The target was thioredoxin-1 from Inbricusvirus inbricus.

Target sequence: MTREEFDNAVAVGPKLMVRFTASWCGPCKVYGPVFDEVLDKHPEVNTLVIDADSNKELCASLGVRGLPTTMRFENGALYSTKVGSLTAGQLETILAG

Starting antibody Fv, with heavy (H:) and light (L:) chains each numbered sequentially: VH: EVQLQQSGAELVKPGASVKLSCTASGFTITEKWMHWVKQRPEKGLEWIGRIVPLSGTTKYDPKFQDKATITADTSSNTAYLQLSSLTSEDTAVYYCAGSETRIMKYWGQGTTLTVSS VL: DIQMTQSPASLSASVGETVTITCRASGNINVYLAWYQQKQGKSPQLLVYNAFLLADGVPSRFSGSGSGTQYSLKINSLQPEDFGSYYCQHSYSTPWTFGGGTKLEIK

Folding the sequences together gives this model.
């Protein structure tokens, strides 16, 4: 995914949750299904998963330094960044803010 | 490399049950959601349901609620589709698929089920 | 349940032409729409996800667009390998459903 493609995806709707992951990231493997199950209940929120190994330049440009990382975008702008696995409750809190 | 390997073709009699399998390699099935999709000639694709192997939860299209049972065995890295009370309407190709964030990226090769007397 | 109405059901076109396939959802699906290509005797293959993002390895002559309830797949400059069946699918809510398909045939 190019930076332009990412920026276009961010601009589509009012809310976007992005998850950064990699196949070598042990915590990501457990976090992914939790993220998916929470976001399944919030279909008004767009979602993206970015594989860091396949998107090194994009991740560098976004300042992604650790995995997993979750970013929330609001109306095209970065609203928050959380590094590390989040619980379902933490994800719900981010979605409510 | 991610692959989904499905069990071989089945020829079964009406009224019987069958259990189709889908074994993952290149990932552990608890990392993804696992789906089953039915395809009959001229009928297109029908989503049957899915399992979240990490939690064990399932959801089905209501049309398949009394026909299909989806399970997963994490020790064998395999998802299953059991179909009961088979009729000719169950004759189809059945695909398994793996998803992330609502997107079915990875598909098995399909299993042909023929229900015939 | 959200139903997907895909049109046309079949389409004949020549190599080099541009074609558009459409899908209408019976309710808002918030760009949770995918397009699949299926060649005869093969599994479906993901082409487009989130209405407009190309899956890895998909040529740029494919493009998806739309929002709300109306979505399109456009194929510019058709190639011989593009003939086959195309399906849209929503993943907004359970059950996930597919459009009826479009068979793209060489003219």
């Amino acid at each position: 995914m190019t930076r332009e493609e990412f920026d276009n995806a961010v601009a589509v709707g009012p809310k976007l949750m992005v998850r950064f992951t990699a196949s070598w990231c042990g915590p990501c493997k457990v976090y992914g299904p939790v993220f998916d199950e929470v976001l399944d209940k919030h279909p008004e929120v767009n979602t993206l998963v970015i594989d860091a190994d396949s998107n090194k330049e994009l991740c560098a440009s976004l300042g992604v330094r650790g995995l997993p990382t979750t970013m929330r975008f609001e109306n095209g702008a970065l609203y928050s960044t959380k590094v590390g696995s989040l619980t379902a409750g933490q994800l719900e809190t981010i979605l409510a803010g | 490399e991610v692959q989904l390997q499905q069990s071989g073709a089945e020829l079964v009699k009406p009224g019987a049950s069958v259990k189709l399998s889908c074994t993952a390699s290149g990932f552990t099935i608890t990392e993804k959601w696992m789906h089953w999709v039915k395809q009959r000639p001229e009928k297109g694709l029908e989503w049957i349901g899915r399992i979240v192997p990490l939690s064990g939860t399932t959801k089905y299209d209501p049309k398949f609620q009394d026909k299909a049972t989806i399970t997963a065995d994490t020790s064998s890295n395999t998802a299953y589709l059991q179909l009961s009370s088979l009729t000719s309407e169950d004759t189809a190709v059945y695909y398994c698929a793996g998803s992330e964030t609502r997107i079915m990226k990875y598909w098995g090769q399909g299993t042909t089920l023929t229900v015939s007397s | 349940d959200i139903q997907m109405t895909q049109s046309p059901a079949s389409l004949s076109a020549s190599v080099g032409e541009t074609v558009t396939i459409t899908c209408r959802a019976s309710g808002n699906i918030n760009v949770y729409l995918a397009w699949y290509q299926q060649k005869q005797g093969k599994s479906p293959q993901l082409l487009v996800y989130n209405a407009f993002l190309l899956a890895d390895g998909v040529p740029s002559r494919f493009s998806g667009s739309g929002s709300g309830t109306q979505y399109s797949l456009k194929i510019n400059s058709l190639q011989p390998e593009d003939f086959g069946s195309y399906y849209c699918q929503h993943s907004y809510s359970t059950p996930w459903t597919f459009g009826g398909g479009t068979k793209l045939e060489i003219k």

All structures and binding outcomes below were computed predictions, not measurements.

## Trial 1

H:T57I with L:F52Y was expected, if tested, to trail the starting design. In CDR-H2, isoleucine could not keep threonine's hydrogen bond to target E37 (target residues carry no prefix), a plausible cost. Tyrosine in CDR-L2 lay against A9 and V12, as phenylalanine had. The pair was discarded, as were later replacements unless stated otherwise.

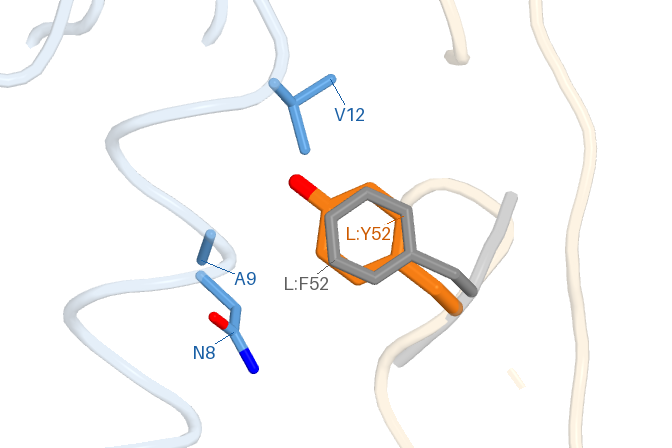
L:F52Y is shown with the old side chain gray, the new one orange, and target N8, A9 and V12 blue. Throughout, dashed lines are the polar contacts of just the one model drawn; the text follows the consensus of the predictions, so the two can differ.

## Trial 2

H:S55D with L:Y49L was predicted to yield a looser binder. In CDR-H2, serine's hydrogen bond to E37 gave way to a presumably repulsive pairing of negative charges, and H:T57 also lost its bond to E37. The light-chain framework replacement removed marginal contacts with M1 and L48.

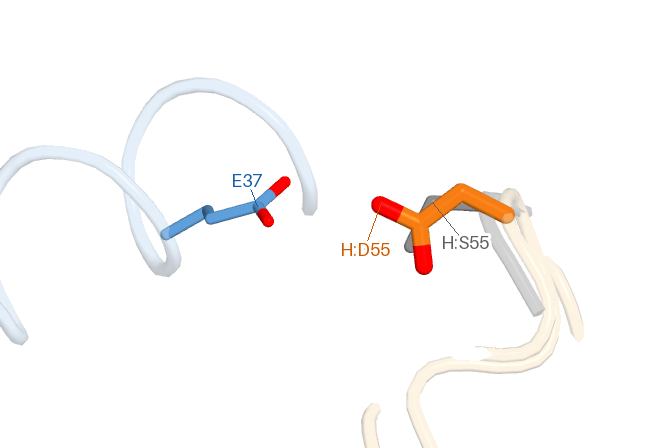
H:S55D is shown with target E37.

## Trial 3

The H:V52T, H:L54D variant's predicted affinity fell below that of the starting design. These CDR-H2 residues had rested on E37 and P33, respectively. The antibody now sat differently: threonine grazed R19 and D36, while aspartate formed a salt bridge with R19 and contacted T21 and V49, apparently without compensating.

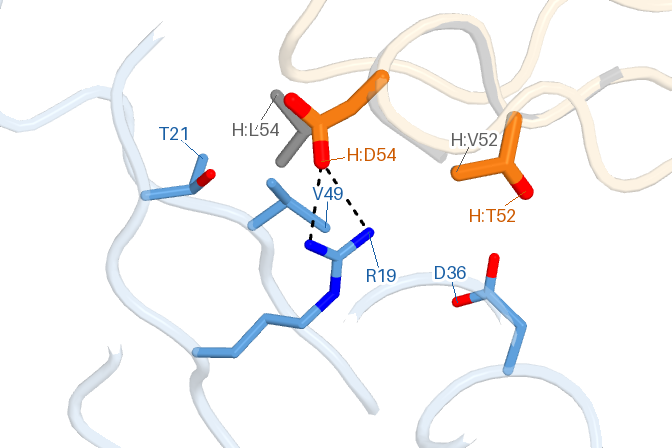
H:L54D and H:V52T are shown with target R19, T21, D36 and V49, the old binder superimposed on the new pose.

## Trial 4

H:T101N with L:L33V was expected to come out ahead of the starting design. In CDR-H3, asparagine kept the backbone hydrogen bond to D36 and the V49 contact, exchanging F35 packing for a hydrogen bond to T47. Salt bridges appeared from H:R50 to D40 and H:E100 to R19, and L:Y32 gained a bond to the T47 backbone. This wider polar network may explain the gain. Neither residue at L:33 held a target contact, though an indirect effect remained possible. Both replacements were carried forward.

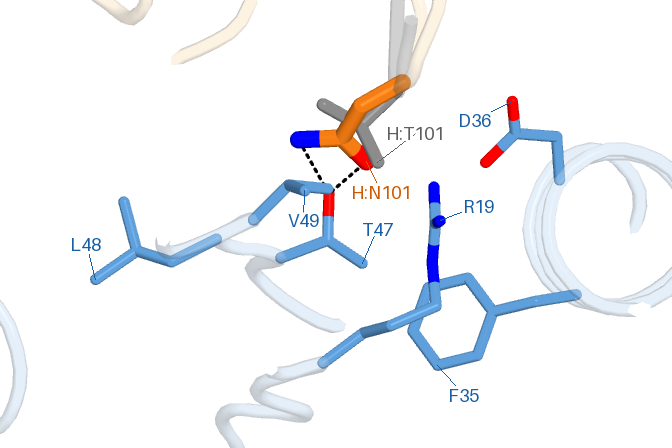
H:T101N is shown with target R19, F35, D36, T47 and V49.

## Trial 5

H:R50L with L:Y92I, applied to the best design so far, was predicted to loosen binding greatly. Leucine in CDR-H2 removed the salt bridge to D40, a likely cost, and the bonds from H:E100 to R19 and H:N101 to T47 also disappeared. Isoleucine in CDR-L3 preserved tyrosine's contact with P43.

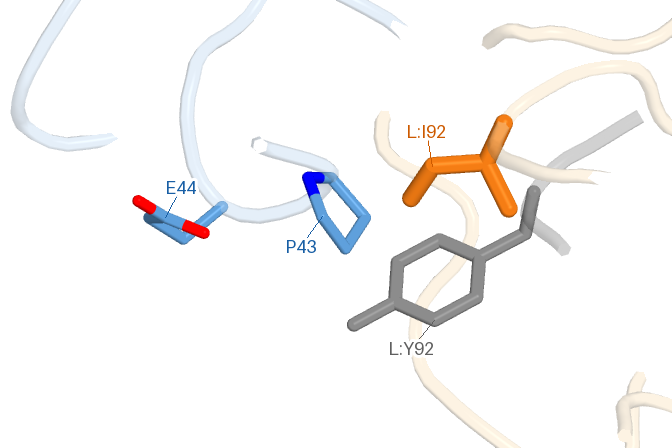
L:Y92I is shown with target P43 and E44.

## Trial 6

With H:R102N and L:Y32F, computed affinity dropped. Arginine in CDR-H3 had paired with D40 and bonded to the L39 and D40 backbone; asparagine merely hydrogen-bonded to D40. Phenylalanine in CDR-L1 contacted P43 and N46 but, lacking a hydroxyl, lost tyrosine's bonds to V45 and T47. Either loss could have mattered.

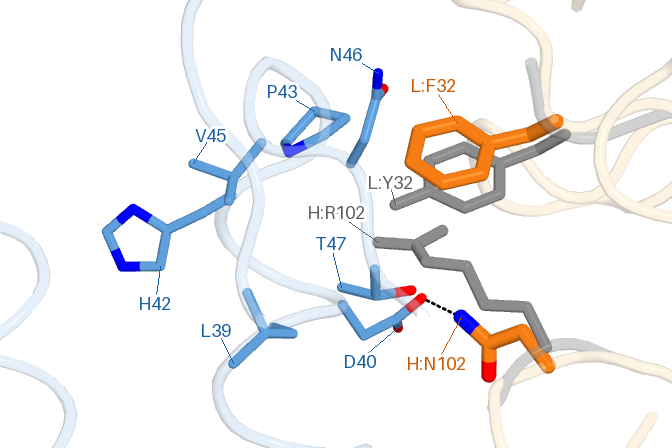
L:Y32F and H:R102N are shown with target L39, D40, P43, V45, N46 and T47.

## Trial 7

L:L53Y with L:Y92F was expected to finish behind the best design so far. In CDR-L2, tyrosine gave up leucine's M1 contact and only brushed A9, while L:Y32 and L:N50 lost their bonds to the T47 backbone. Phenylalanine still met P43, so the disturbance around CDR-L2 seemed the likelier cause.

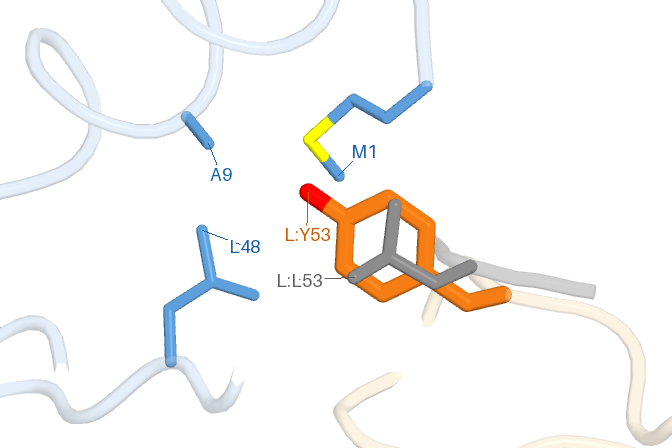
L:L53Y is shown with target M1, A9 and L48.

## Trial 8

H:L54Y with H:N101E gave a much looser binder in the prediction. Tyrosine kept P33, traded V30 for V34 and bonded to E37. Glutamate retained D36 and V49 contacts but lost T47, and the salt bridges of H:E100 and H:R102 broke. Extra negative charge near acidic D36 may have been unfavorable.

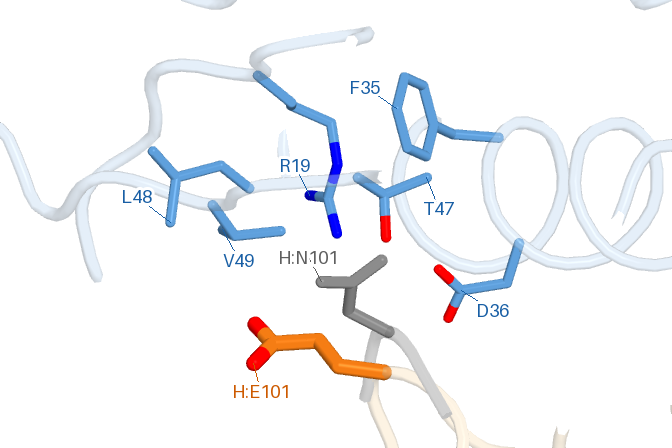
H:N101E is shown with target R19, D36, T47 and V49.

## Trial 9

The H:R102K, L:L53W variant's modelled affinity declined. Lysine kept the D40 salt bridge but not arginine's bonds to the L39 and D40 backbone, suggesting that charge alone was insufficient. Tryptophan still contacted M1. Elsewhere, H:R50 and H:E100 lost their salt bridges.

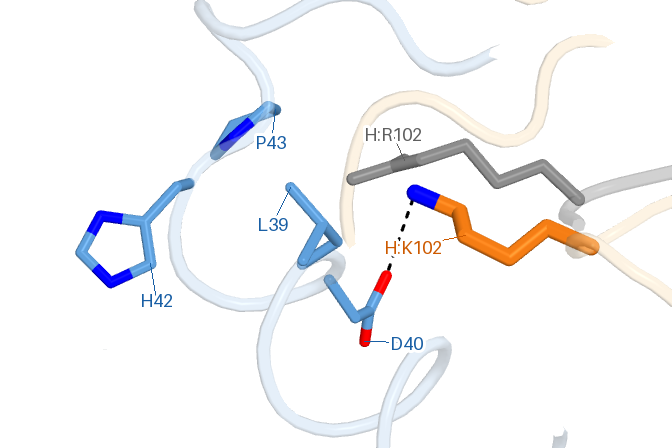
H:R102K is shown with target L39, D40, H42 and P43.

## Trial 10

H:W33K with H:N101T was expected to lag behind the best design so far. In CDR-H1, tryptophan's packing across D36, E37 and D40 became lysine salt bridges to E37 and D40. However, H:R50, H:S55 and H:T57 lost their bonds to those acids, perhaps through competition. The return to threonine also shed the T47 and V49 contacts.

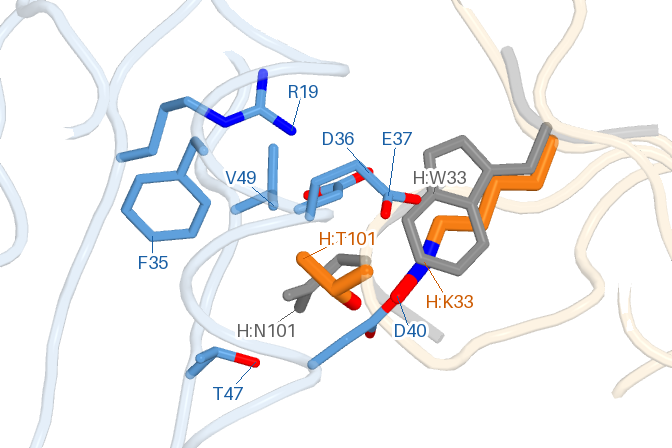
H:N101T and H:W33K are shown with target D36, E37, D40, T47 and V49.

## Trial 11

H:R50N with L:L53V was predicted to yield a far looser binder. Both shorter side chains lost their partners, D40 and M1 respectively, and L:Y32 and L:N50 released the T47 backbone. Weakening both chains' contacts at once may account for the size of the drop.

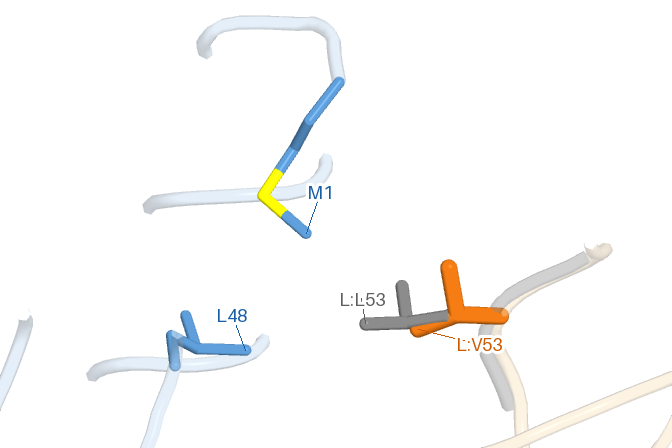
L:L53V is shown with target M1 and L48.

## Trial 12

With L:N50L and L:Y92L, predicted affinity sank sharply. In CDR-L2, nonpolar leucine could not reproduce asparagine's hydrogen bond to the T47 backbone, possibly leaving that strand's polar group unsatisfied. Leucine at L:92 stayed against P43, although H:R102 lost its own contact there.

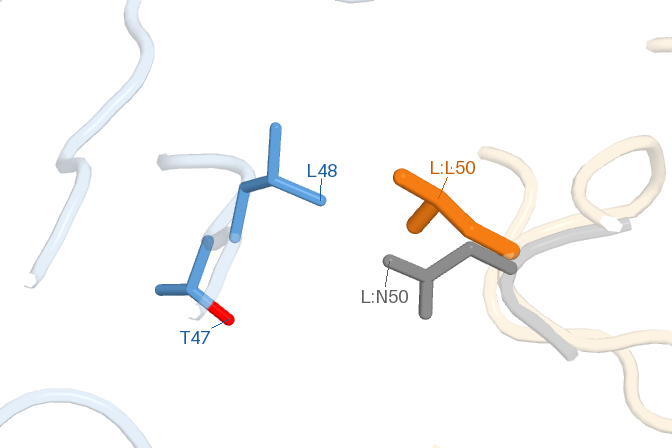
L:N50L is shown with target T47 and L48.

## Trial 13

H:V52Y with H:N101Y was expected, if tested, to fall far behind the best design so far. H:Y52 settled against P33, which valine had only skimmed. H:Y101 bonded to T47 and the L39 backbone but lost the D36 bond and V49 contact. H:W33, H:L54 and H:S55 also lost contacts, suggesting that the added bulk displaced neighbors.

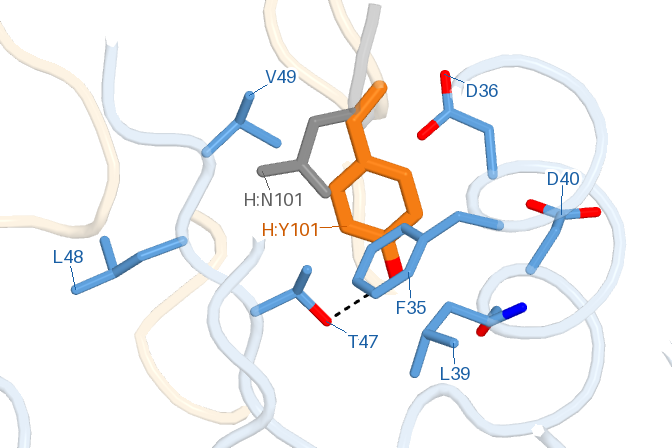
H:N101Y is shown with target D36, L39, T47 and V49.

## Trial 14

H:R50Q with L:L53I was computed to loosen binding. Isoleucine preserved the M1 contact, but neutral glutamine lost D40, and the bonds from H:T57 to E37 and L:Y32 to the T47 backbone vanished. As with leucine and asparagine at H:50, the missing salt bridge was a plausible cause.

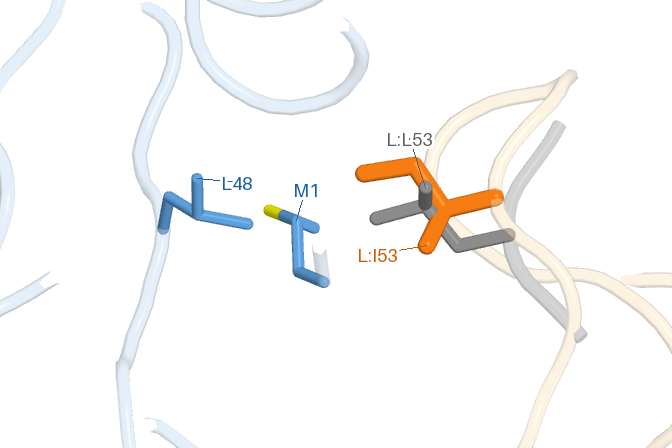
L:L53I is shown with target M1 and L48.

## Trial 15

The H:W33F, L:Y32W variant's predicted affinity rose above that of the best design so far. Phenylalanine kept D36 and E37 and contacted P33 instead of D40, while H:V52 closed onto E37. Tryptophan exchanged tyrosine's bonds to V45 and T47 for a bond to the P43 backbone and packing against N46 and T47. Either ring may have fitted better. Both replacements were carried forward.

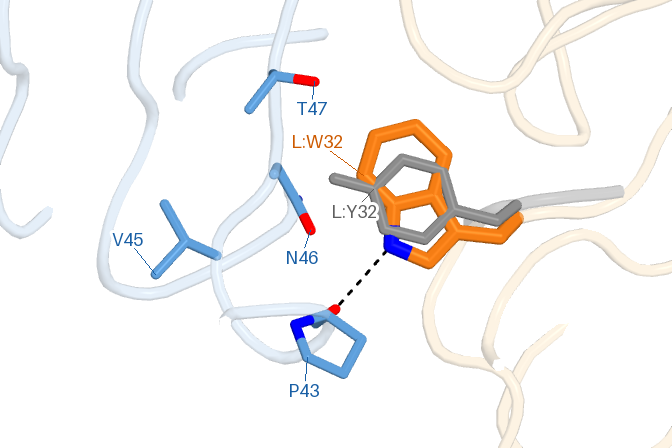
L:Y32W is shown with target P43, V45, N46 and T47.

## Trial 16

H:N101G with H:I103T was expected to come out about level with the best design so far. Glycine kept the backbone bond to D36 but lost T47 and V49; H:103, also in CDR-H3, engaged the target in neither form. A new H:K59 salt bridge to D40 and L:W32 packing against P43 may have compensated. The pair was not retained.

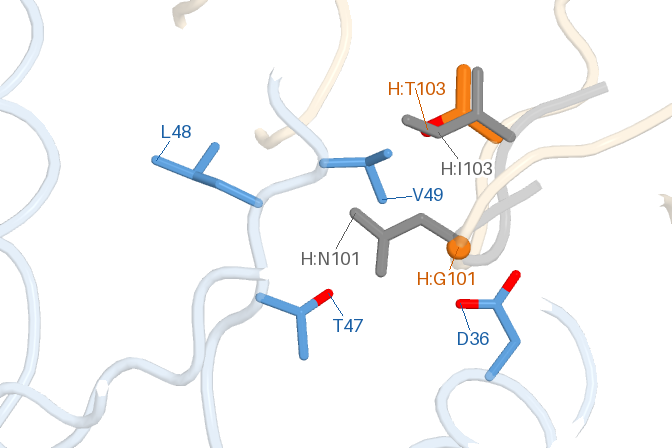
H:N101G and H:I103T are shown with target D36, T47, L48 and V49.

## Trial 17

H:T30S with H:T57N was predicted to yield a roughly equivalent binder. Serine in CDR-H1, like threonine, only grazed K29 and P33, and asparagine preserved the hydrogen bond to E37, consistent with the unchanged outcome. Neither was retained.

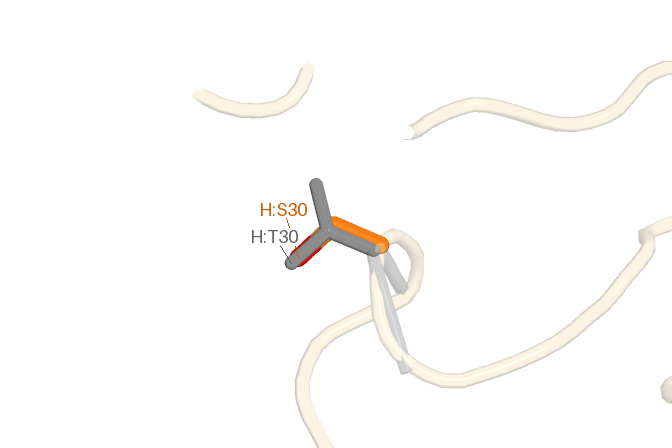
H:T30S is shown with no target residue near enough to draw.

## Trial 18

With H:F33S and L:W32Y, modelled affinity fell. Small, polar serine lost all of phenylalanine's contacts with P33, D36 and E37, probably leaving that helical face less well covered. Tyrosine returned to P43 and the V45 backbone, giving up tryptophan's packing against N46 and T47.

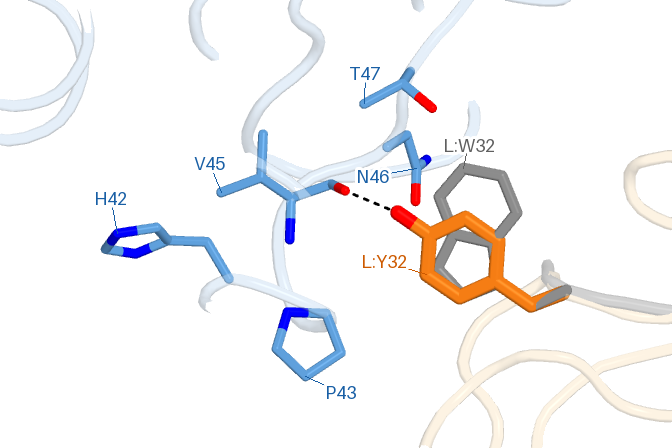
L:W32Y is shown with target P43, V45, N46 and T47.

## Final design and target preferences

The best design overall carried H:W33F, H:T101N, L:Y32W and L:L33V. It was predicted to bind far better than the start, with a confidently modelled interface.

Final sequence: VH: EVQLQQSGAELVKPGASVKLSCTASGFTITEKFMHWVKQRPEKGLEWIGRIVPLSGTTKYDPKFQDKATITADTSSNTAYLQLSSLTSEDTAVYYCAGSENRIMKYWGQGTTLTVSS VL: DIQMTQSPASLSASVGETVTITCRASGNINVWVAWYQQKQGKSPQLLVYNAFLLADGVPSRFSGSGSGTQYSLKINSLQPEDFGSYYCQHSYSTPWTFGGGTKLEIK

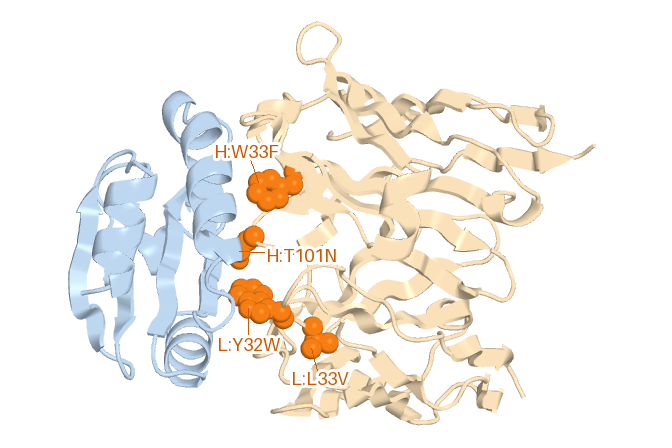
The final complex is shown with the target pale blue, the binder pale orange and the changed side chains as orange spheres.

Because replacements came in pairs, individual preferences remained inferences. On the target's acidic helix, the predictions favored arginines at H:50 and H:102 for D40, neutral hydrogen-bond donors at H:55 and H:57 for E37, and an aromatic ring at H:33. Along P43 to V49, they favored tryptophan at L:32 and asparagines at L:50 and H:101, although glycine at H:101 was tolerated alongside H:I103T. Leucines at H:54 and L:53 supplied nonpolar contacts with P33 and M1, respectively. The predictions disfavored adding negative charge beside D36 or E37, crowding H:52 and H:101 with large rings, and removing polar partners of D40 or the L:N50 bond to T47.